Biochemist: The target is a type-4 uracil-DNA glycosylase from Acidobacteriota.

Target sequence: MNSQGTFSFEAQEEEPTETLAQINAELLERAQMIPSLRERVFIFGEGPADARVAVVGESPGPPDIESGRPFMGPAGQMLERILGSIGLRRQDCYLTNTVKIVSTGDEMTSDILNFFTPYLHREMAVVRPRLIIAFGNTPTRALLGTKRPISQVRGEFFDYRGMTVLPTFNPAYLLRDPSKKREVWEDMKKARAFLNSP

Starting minibinder sequence: SSVKRSYKKKVVKEYAEMISELTKDQTLDLTKDERIDFKMFLFPVDMNNILEANGLEESDVEELLELFREELESE

Structural biologist: Every structure and every effect on binding here is computed rather than measured.

Biochemist: The first trial makes the mutation M47R in the binder. How does it compare with the starting design, our reference?

Structural biologist: It comes out far behind in the prediction. M47, in the binder's second helix, rests against the target's R81, and with arginine there the binder has no reliable placement. A likely reason is that methionine can lie along the hydrocarbon part of R81, whereas another arginine brings like charges together.

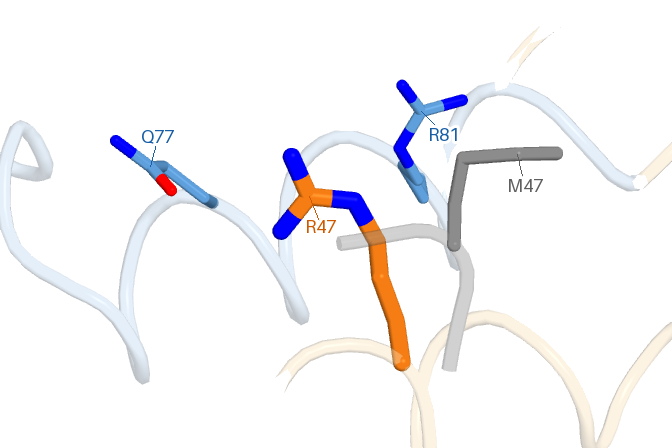
M47R is shown near target Q77 and R81, with the old side chain gray, the new one orange and target residues blue. Only one of the repeated predictions is pictured each time, with dashes for its possible hydrogen bonds; the text counts only contacts that most of the models share.

Biochemist: What about D29E+D46W?

Structural biologist: The pair is computed to be unfavorable. In the reference, binder D29 reaches from a loop to form a salt bridge with target R182, and D46 in the second helix forms one with target K181. The variant's position on the target is uncertain. Glutamate keeps the negative charge but lengthens the side chain, while tryptophan trades charge for bulk, so either could be responsible.

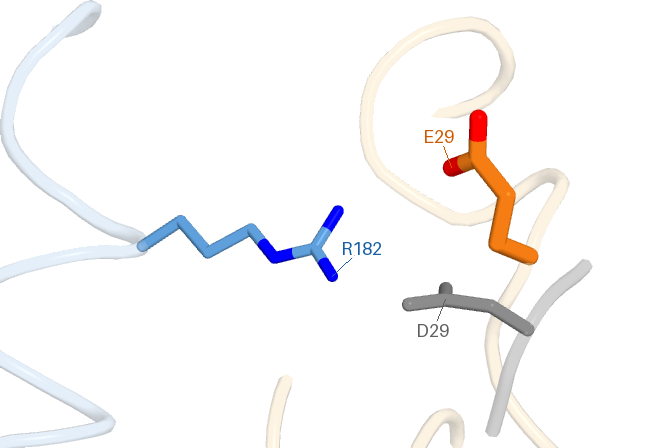
D29E is shown with target R182.

Biochemist: How does E34A+F41K+M47R fare?

Structural biologist: It falls far behind in the prediction, with no dependable arrangement of the complex. Along the binder's second helix, E34 only grazes target W185 and K189, but F41 nestles among target I82, K181, V184 and W185. Lysine would put a charge into that largely nonpolar patch. However, M47R is very unfavorable alone, so the cost of the other mutations is unclear.

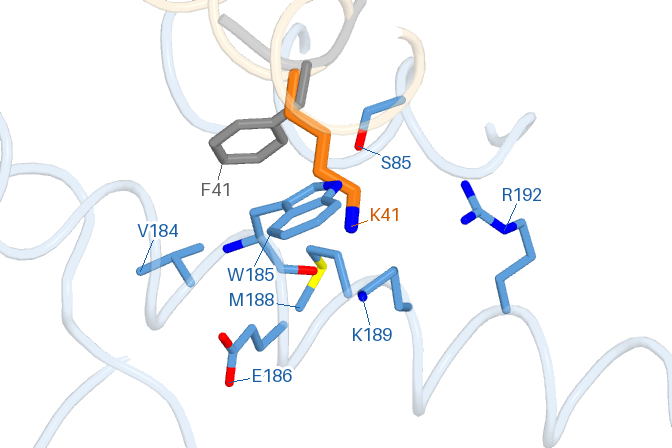
F41K is overlaid on the reference pose, with target residues including V184, W185 and M188.

Biochemist: And F41Y on its own?

Structural biologist: That is computed to be strongly unfavorable. Tyrosine keeps the ring that lies against target I82, V184 and W185, yet the binder can no longer be placed with confidence. Its added hydroxyl may lack room, or may be buried without a hydrogen-bond partner.

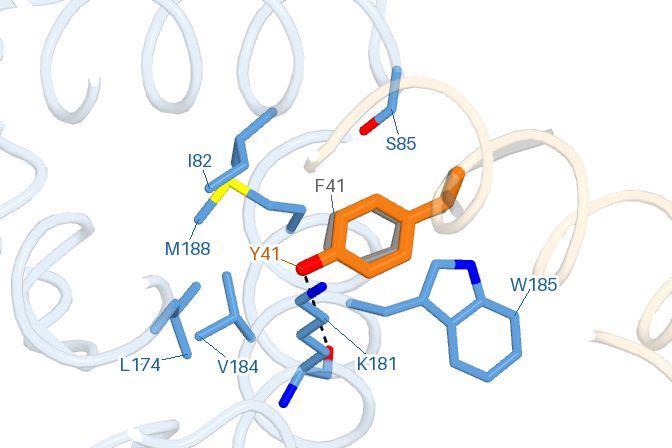
F41Y is shown among target residues including I82, K181, V184 and W185.

Biochemist: What does F41M do at the same position?

Structural biologist: It also comes out far behind in the prediction, and no trustworthy contacts replace those of the ring. Methionine is nonpolar but slimmer and more flexible. Taken with the tyrosine result, this suggests that the patch around target W185 favors both the flat shape and the nonpolar edge of phenylalanine.

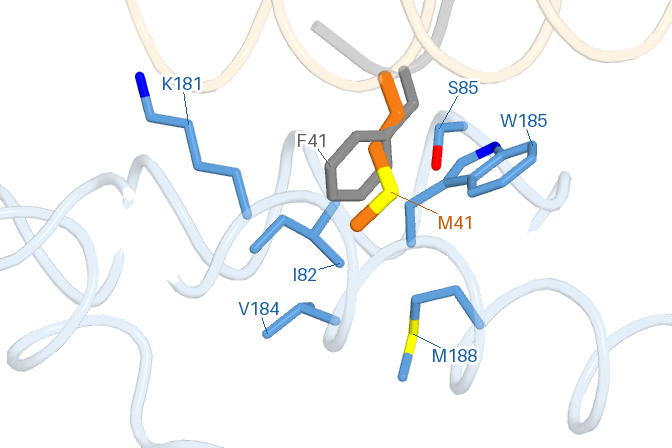
F41M is shown with target I82, S85, K181, V184, W185 and M188.

Biochemist: What happens with D29L+L30E+E34W?

Structural biologist: The prediction puts it far behind the reference, and its docking is unresolved. The binder's loop normally holds target R182 through the charge of D29, while L30 leans on target R182 and W185. These mutations swap the loop's acidic and nonpolar positions and add a large ring at the rim of the interface. The order of those chemistries may matter, though no single mutation is isolated.

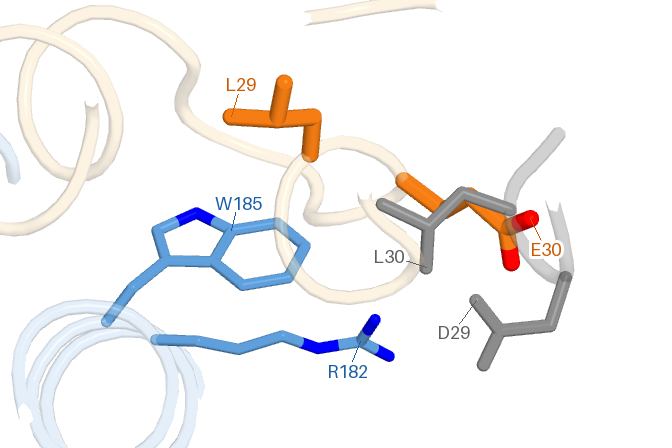
L30E and D29L are overlaid on the reference pose beside target R182 and W185.

Biochemist: How about V45S+M47I+E58T?

Structural biologist: This set is computed to be highly unfavorable. In the reference, binder V45 touches target M78 and K181, while binder M47 and the third helix's E58 engage target R81 by packing and a salt bridge, respectively. The variant has no convincing bound position. Plausibly, serine offers less nonpolar surface, branched isoleucine fits differently, and threonine cannot replace the charge, but their effects cannot be separated.

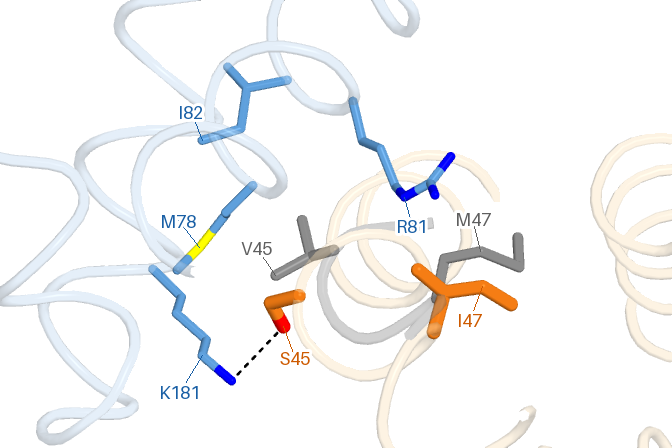
V45S and M47I are shown with target M78, R81, I82 and K181.

Biochemist: What is the result for D37N?

Structural biologist: It lands far behind in the prediction. D37, in the binder's second helix, lies against target W185, hydrogen-bonds to it, and forms a salt bridge with target R192. With asparagine, the modelled complex becomes unreliable. Because the two side chains are nearly the same size, I infer that the carboxylate matters, through its charge or its ability to accept hydrogen bonds.

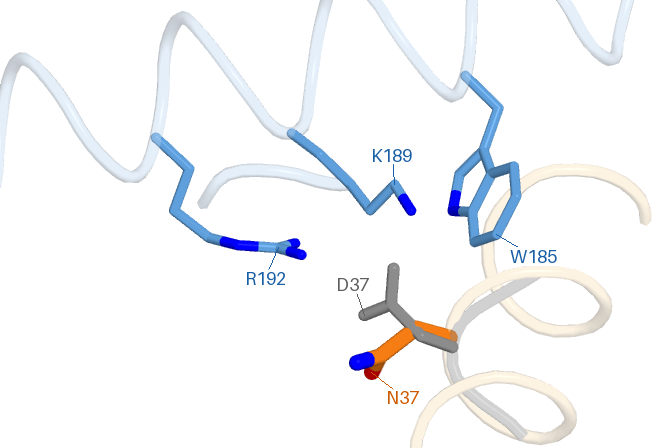
D37N is overlaid on the reference pose with target W185, K189 and R192.

Biochemist: And M18R?

Structural biologist: It comes out far ahead in the prediction and becomes the reference. Position 18 is in the binder's first helix, where neither methionine nor arginine makes a persistent contact with the target, so the contacts do not explain the gain. An effect on the binder's own fold or charge is possible, but that is conjecture.

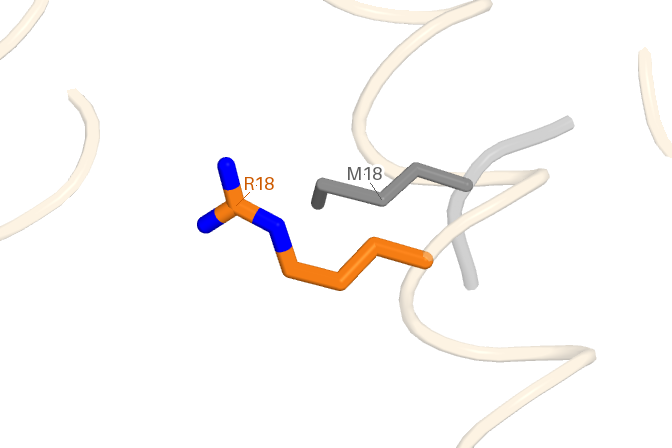
M18R is shown with no target residue close enough to be drawn.

Biochemist: With M18R carried forward, what does D46I do?

Structural biologist: It is computed to be unfavorable. The salt bridge to target K181 disappears, isoleucine finds no lasting contact in its place, and the neighboring binder residue V45 also loses touch with K181. The aspartate may hold that flexible lysine in position, which would also fit the earlier setback involving D46W.

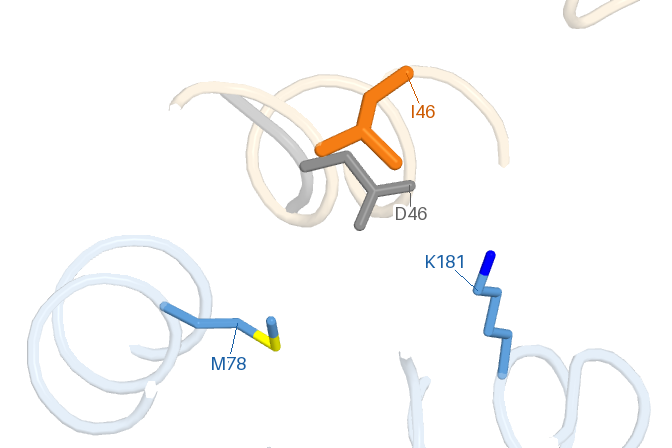
D46I is shown with target M78 and K181.

Biochemist: Where does D29L+M47E+N48I end up?

Structural biologist: Far behind in the prediction, without a well-defined complex. Binder N48, in the second helix, hydrogen-bonds to target Q77 and R81, which an isoleucine side chain cannot do, and D29L removes the charge facing target R182. Glutamate at binder position 47 could in principle pair with R81, but this combination cannot tell us whether it helps or harms.

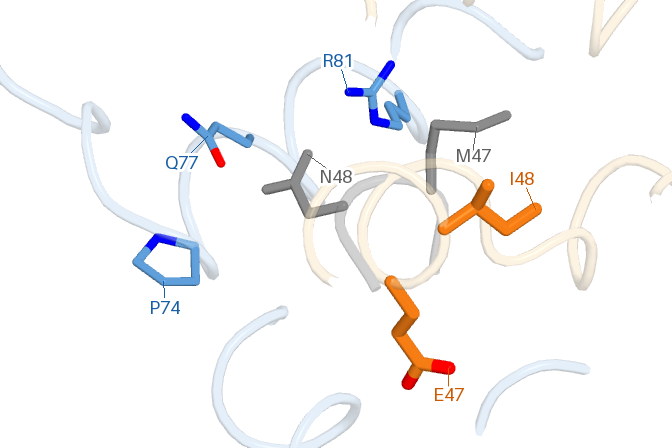
M47E and N48I are overlaid on the reference pose near target P74, Q77 and R81.

Biochemist: What about E34Y+V45M+N48Q?

Structural biologist: Together they are computed to be very unfavorable, and the binder's placement is in doubt. Each side chain grows: position 34 near target W185, position 45 against target M78, and position 48 facing target Q77 and R81. Glutamine keeps the amide, but its extra length might misalign the hydrogen bonds. Any of the mutations could contribute.

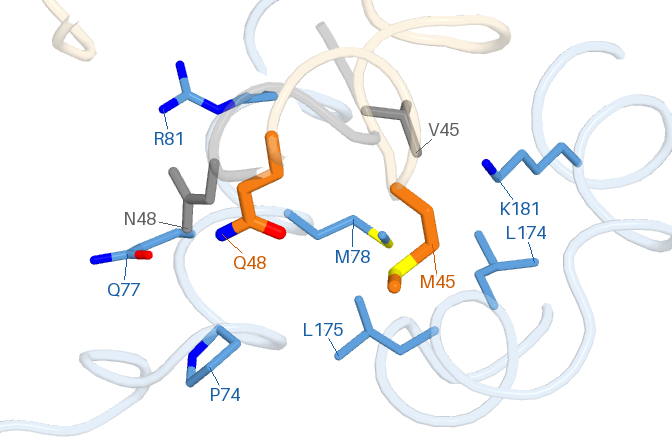
V45M and N48Q are overlaid on the reference pose, with target residues including Q77, M78, R81 and K181.

Biochemist: How does the trial with K32R+F43L go?

Structural biologist: That variant comes out behind in the prediction. Both positions are in the binder's second helix, and neither engages the target consistently before or after mutation. Elsewhere, binder F41 loses its contact with target K181. This hints at an indirect shift, although it does not establish the cause.

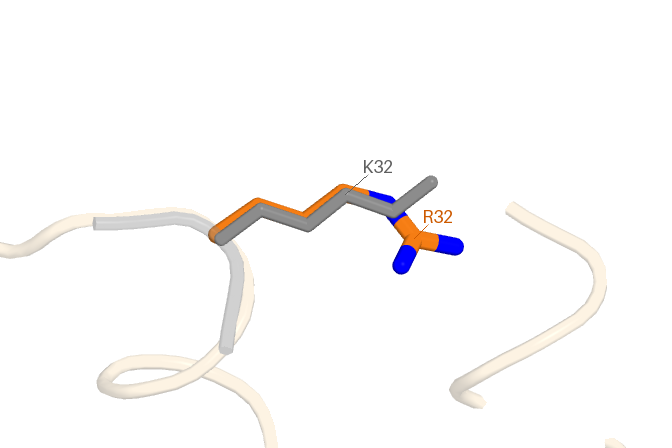
K32R is shown with no target residue within drawing range.

Biochemist: And S20A+T27V+P44I?

Structural biologist: The combination is computed to be favorable, and all three mutations join the reference. In the binder's second helix, P44 rests on target R81, and isoleucine keeps that contact while also reaching target S85. Replacing proline may steady the helix too. Binder position 20, in the first helix, still has no regular target contact, and loop position 27 still only brushes target R182.

P44I is therefore a plausible contributor, but it is not tested alone. Binder F41 loses target K181 here as well, so that loss need not put a design behind.

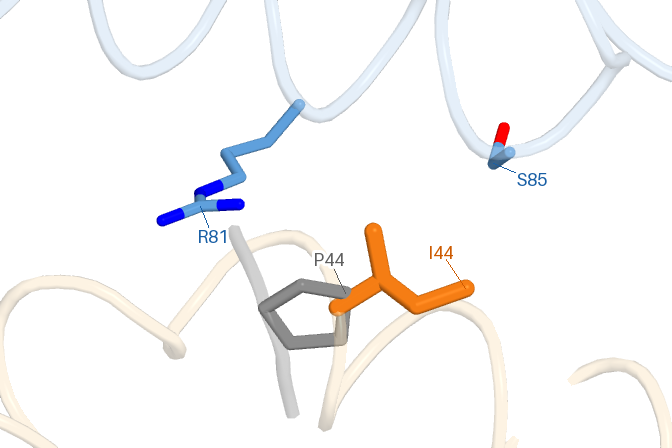
P44I is shown with target R81 and S85.

Biochemist: What does V45M do by itself on this reference?

Structural biologist: It comes out about level in the prediction, so valine stays. In this reference, binder V45 touches target M78, and methionine extends to target I82 and K181 as well. The added packing may be offset by the cost of ordering a flexible side chain. A broader contact does not necessarily improve predicted binding.

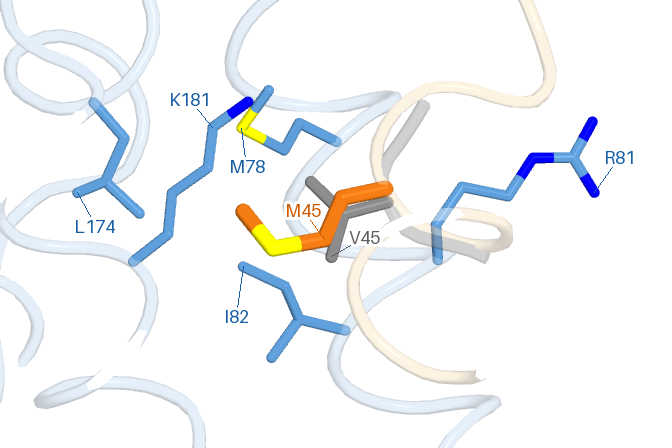
V45M is shown with target M78, R81, I82, L174 and K181.

Biochemist: How does F43L+N49D compare?

Structural biologist: The prediction puts it ahead, and both mutations are carried forward. Neither position in the binder's second helix has a stable target contact before or after, so the contacts offer no explanation. F43L also appears in the unfavorable pair with K32R, but both its partner and the reference differ here, so neither mutation can take the credit alone.

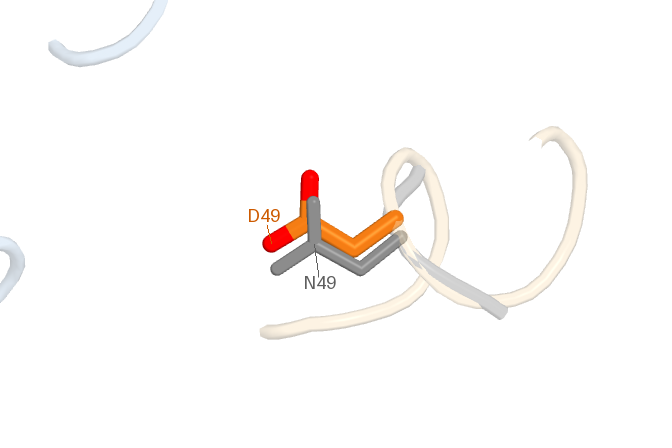
N49D is shown with no target residue near enough to appear.

Biochemist: What happens with F38M+N48D?

Structural biologist: It is computed to be unfavorable, and the reference stands. F38, in the binder's second helix, lies against target R182 and W185, as does its methionine replacement. Binder N48 exchanges its hydrogen bonds to target Q77 and R81 for a salt bridge with R81. Methionine may cover those flat side chains less well than a ring, or the lost link to Q77 may outweigh the new charge pair.

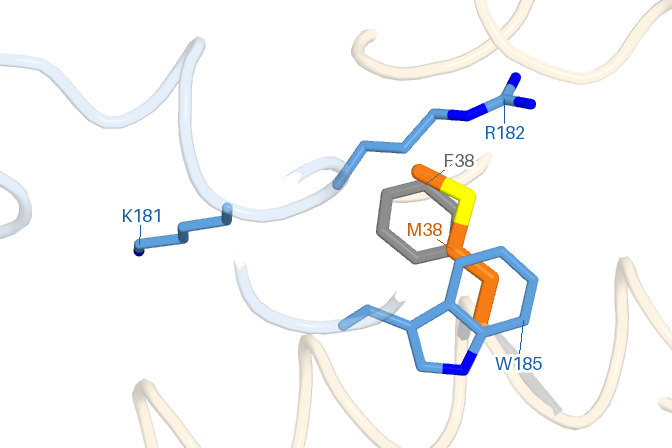
F38M is shown with target K181, R182 and W185.

Biochemist: Which design is best overall?

Structural biologist: The one carrying M18R+S20A+T27V+F43L+P44I+N49D. It comes out far ahead of the starting design in the prediction, and its interface is modelled with confidence.

Final sequence: SSVKRSYKKKVVKEYAERIAELTKDQVLDLTKDERIDFKMFLLIVDMNDILEANGLEESDVEELLELFREELESE

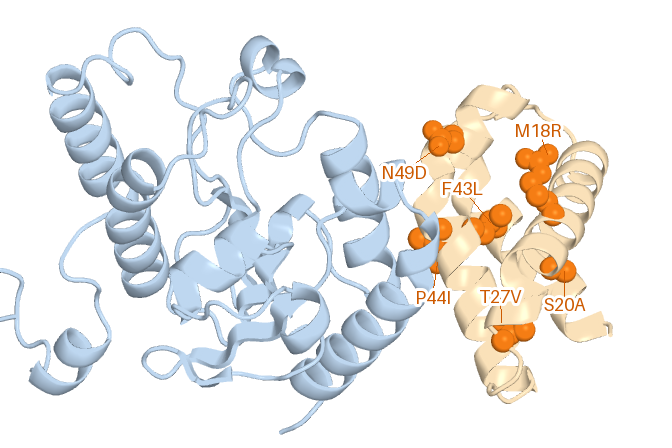
The whole final complex is shown with the target pale blue, the binder pale orange and the side chains that differ from the start as orange spheres.

Biochemist: So what does this target want from a binder?

Structural biologist: The predictions favor nonpolar packing around target W185, supplied by binder L30, F38 and F41, with binder D37 hydrogen-bonding to that tryptophan. Single mutations give particularly clear support for phenylalanine at 41 and aspartate at 37. Around this core, binder D29, D46 and E58 pair with target R182, K181 and R81, respectively, and the backbone of binder Q26 also holds R182. Of those three acids, only D46 is tested alone.

Toward the target helix bearing Q77, M78, R81 and S85, the favored binder has isoleucine at 44, valine or methionine at 45, methionine at 47 and a hydrogen-bonding asparagine at 48. The evidence for 44 and 48 comes only from combinations. Away from the interface, arginine at binder position 18 is strongly favored, for reasons that remain unclear.

The predictions argue against placing a positive charge at binder position 47 beside target R81, removing the charge of binder D37 or D46, or replacing binder F41, even with a side chain as similar as tyrosine.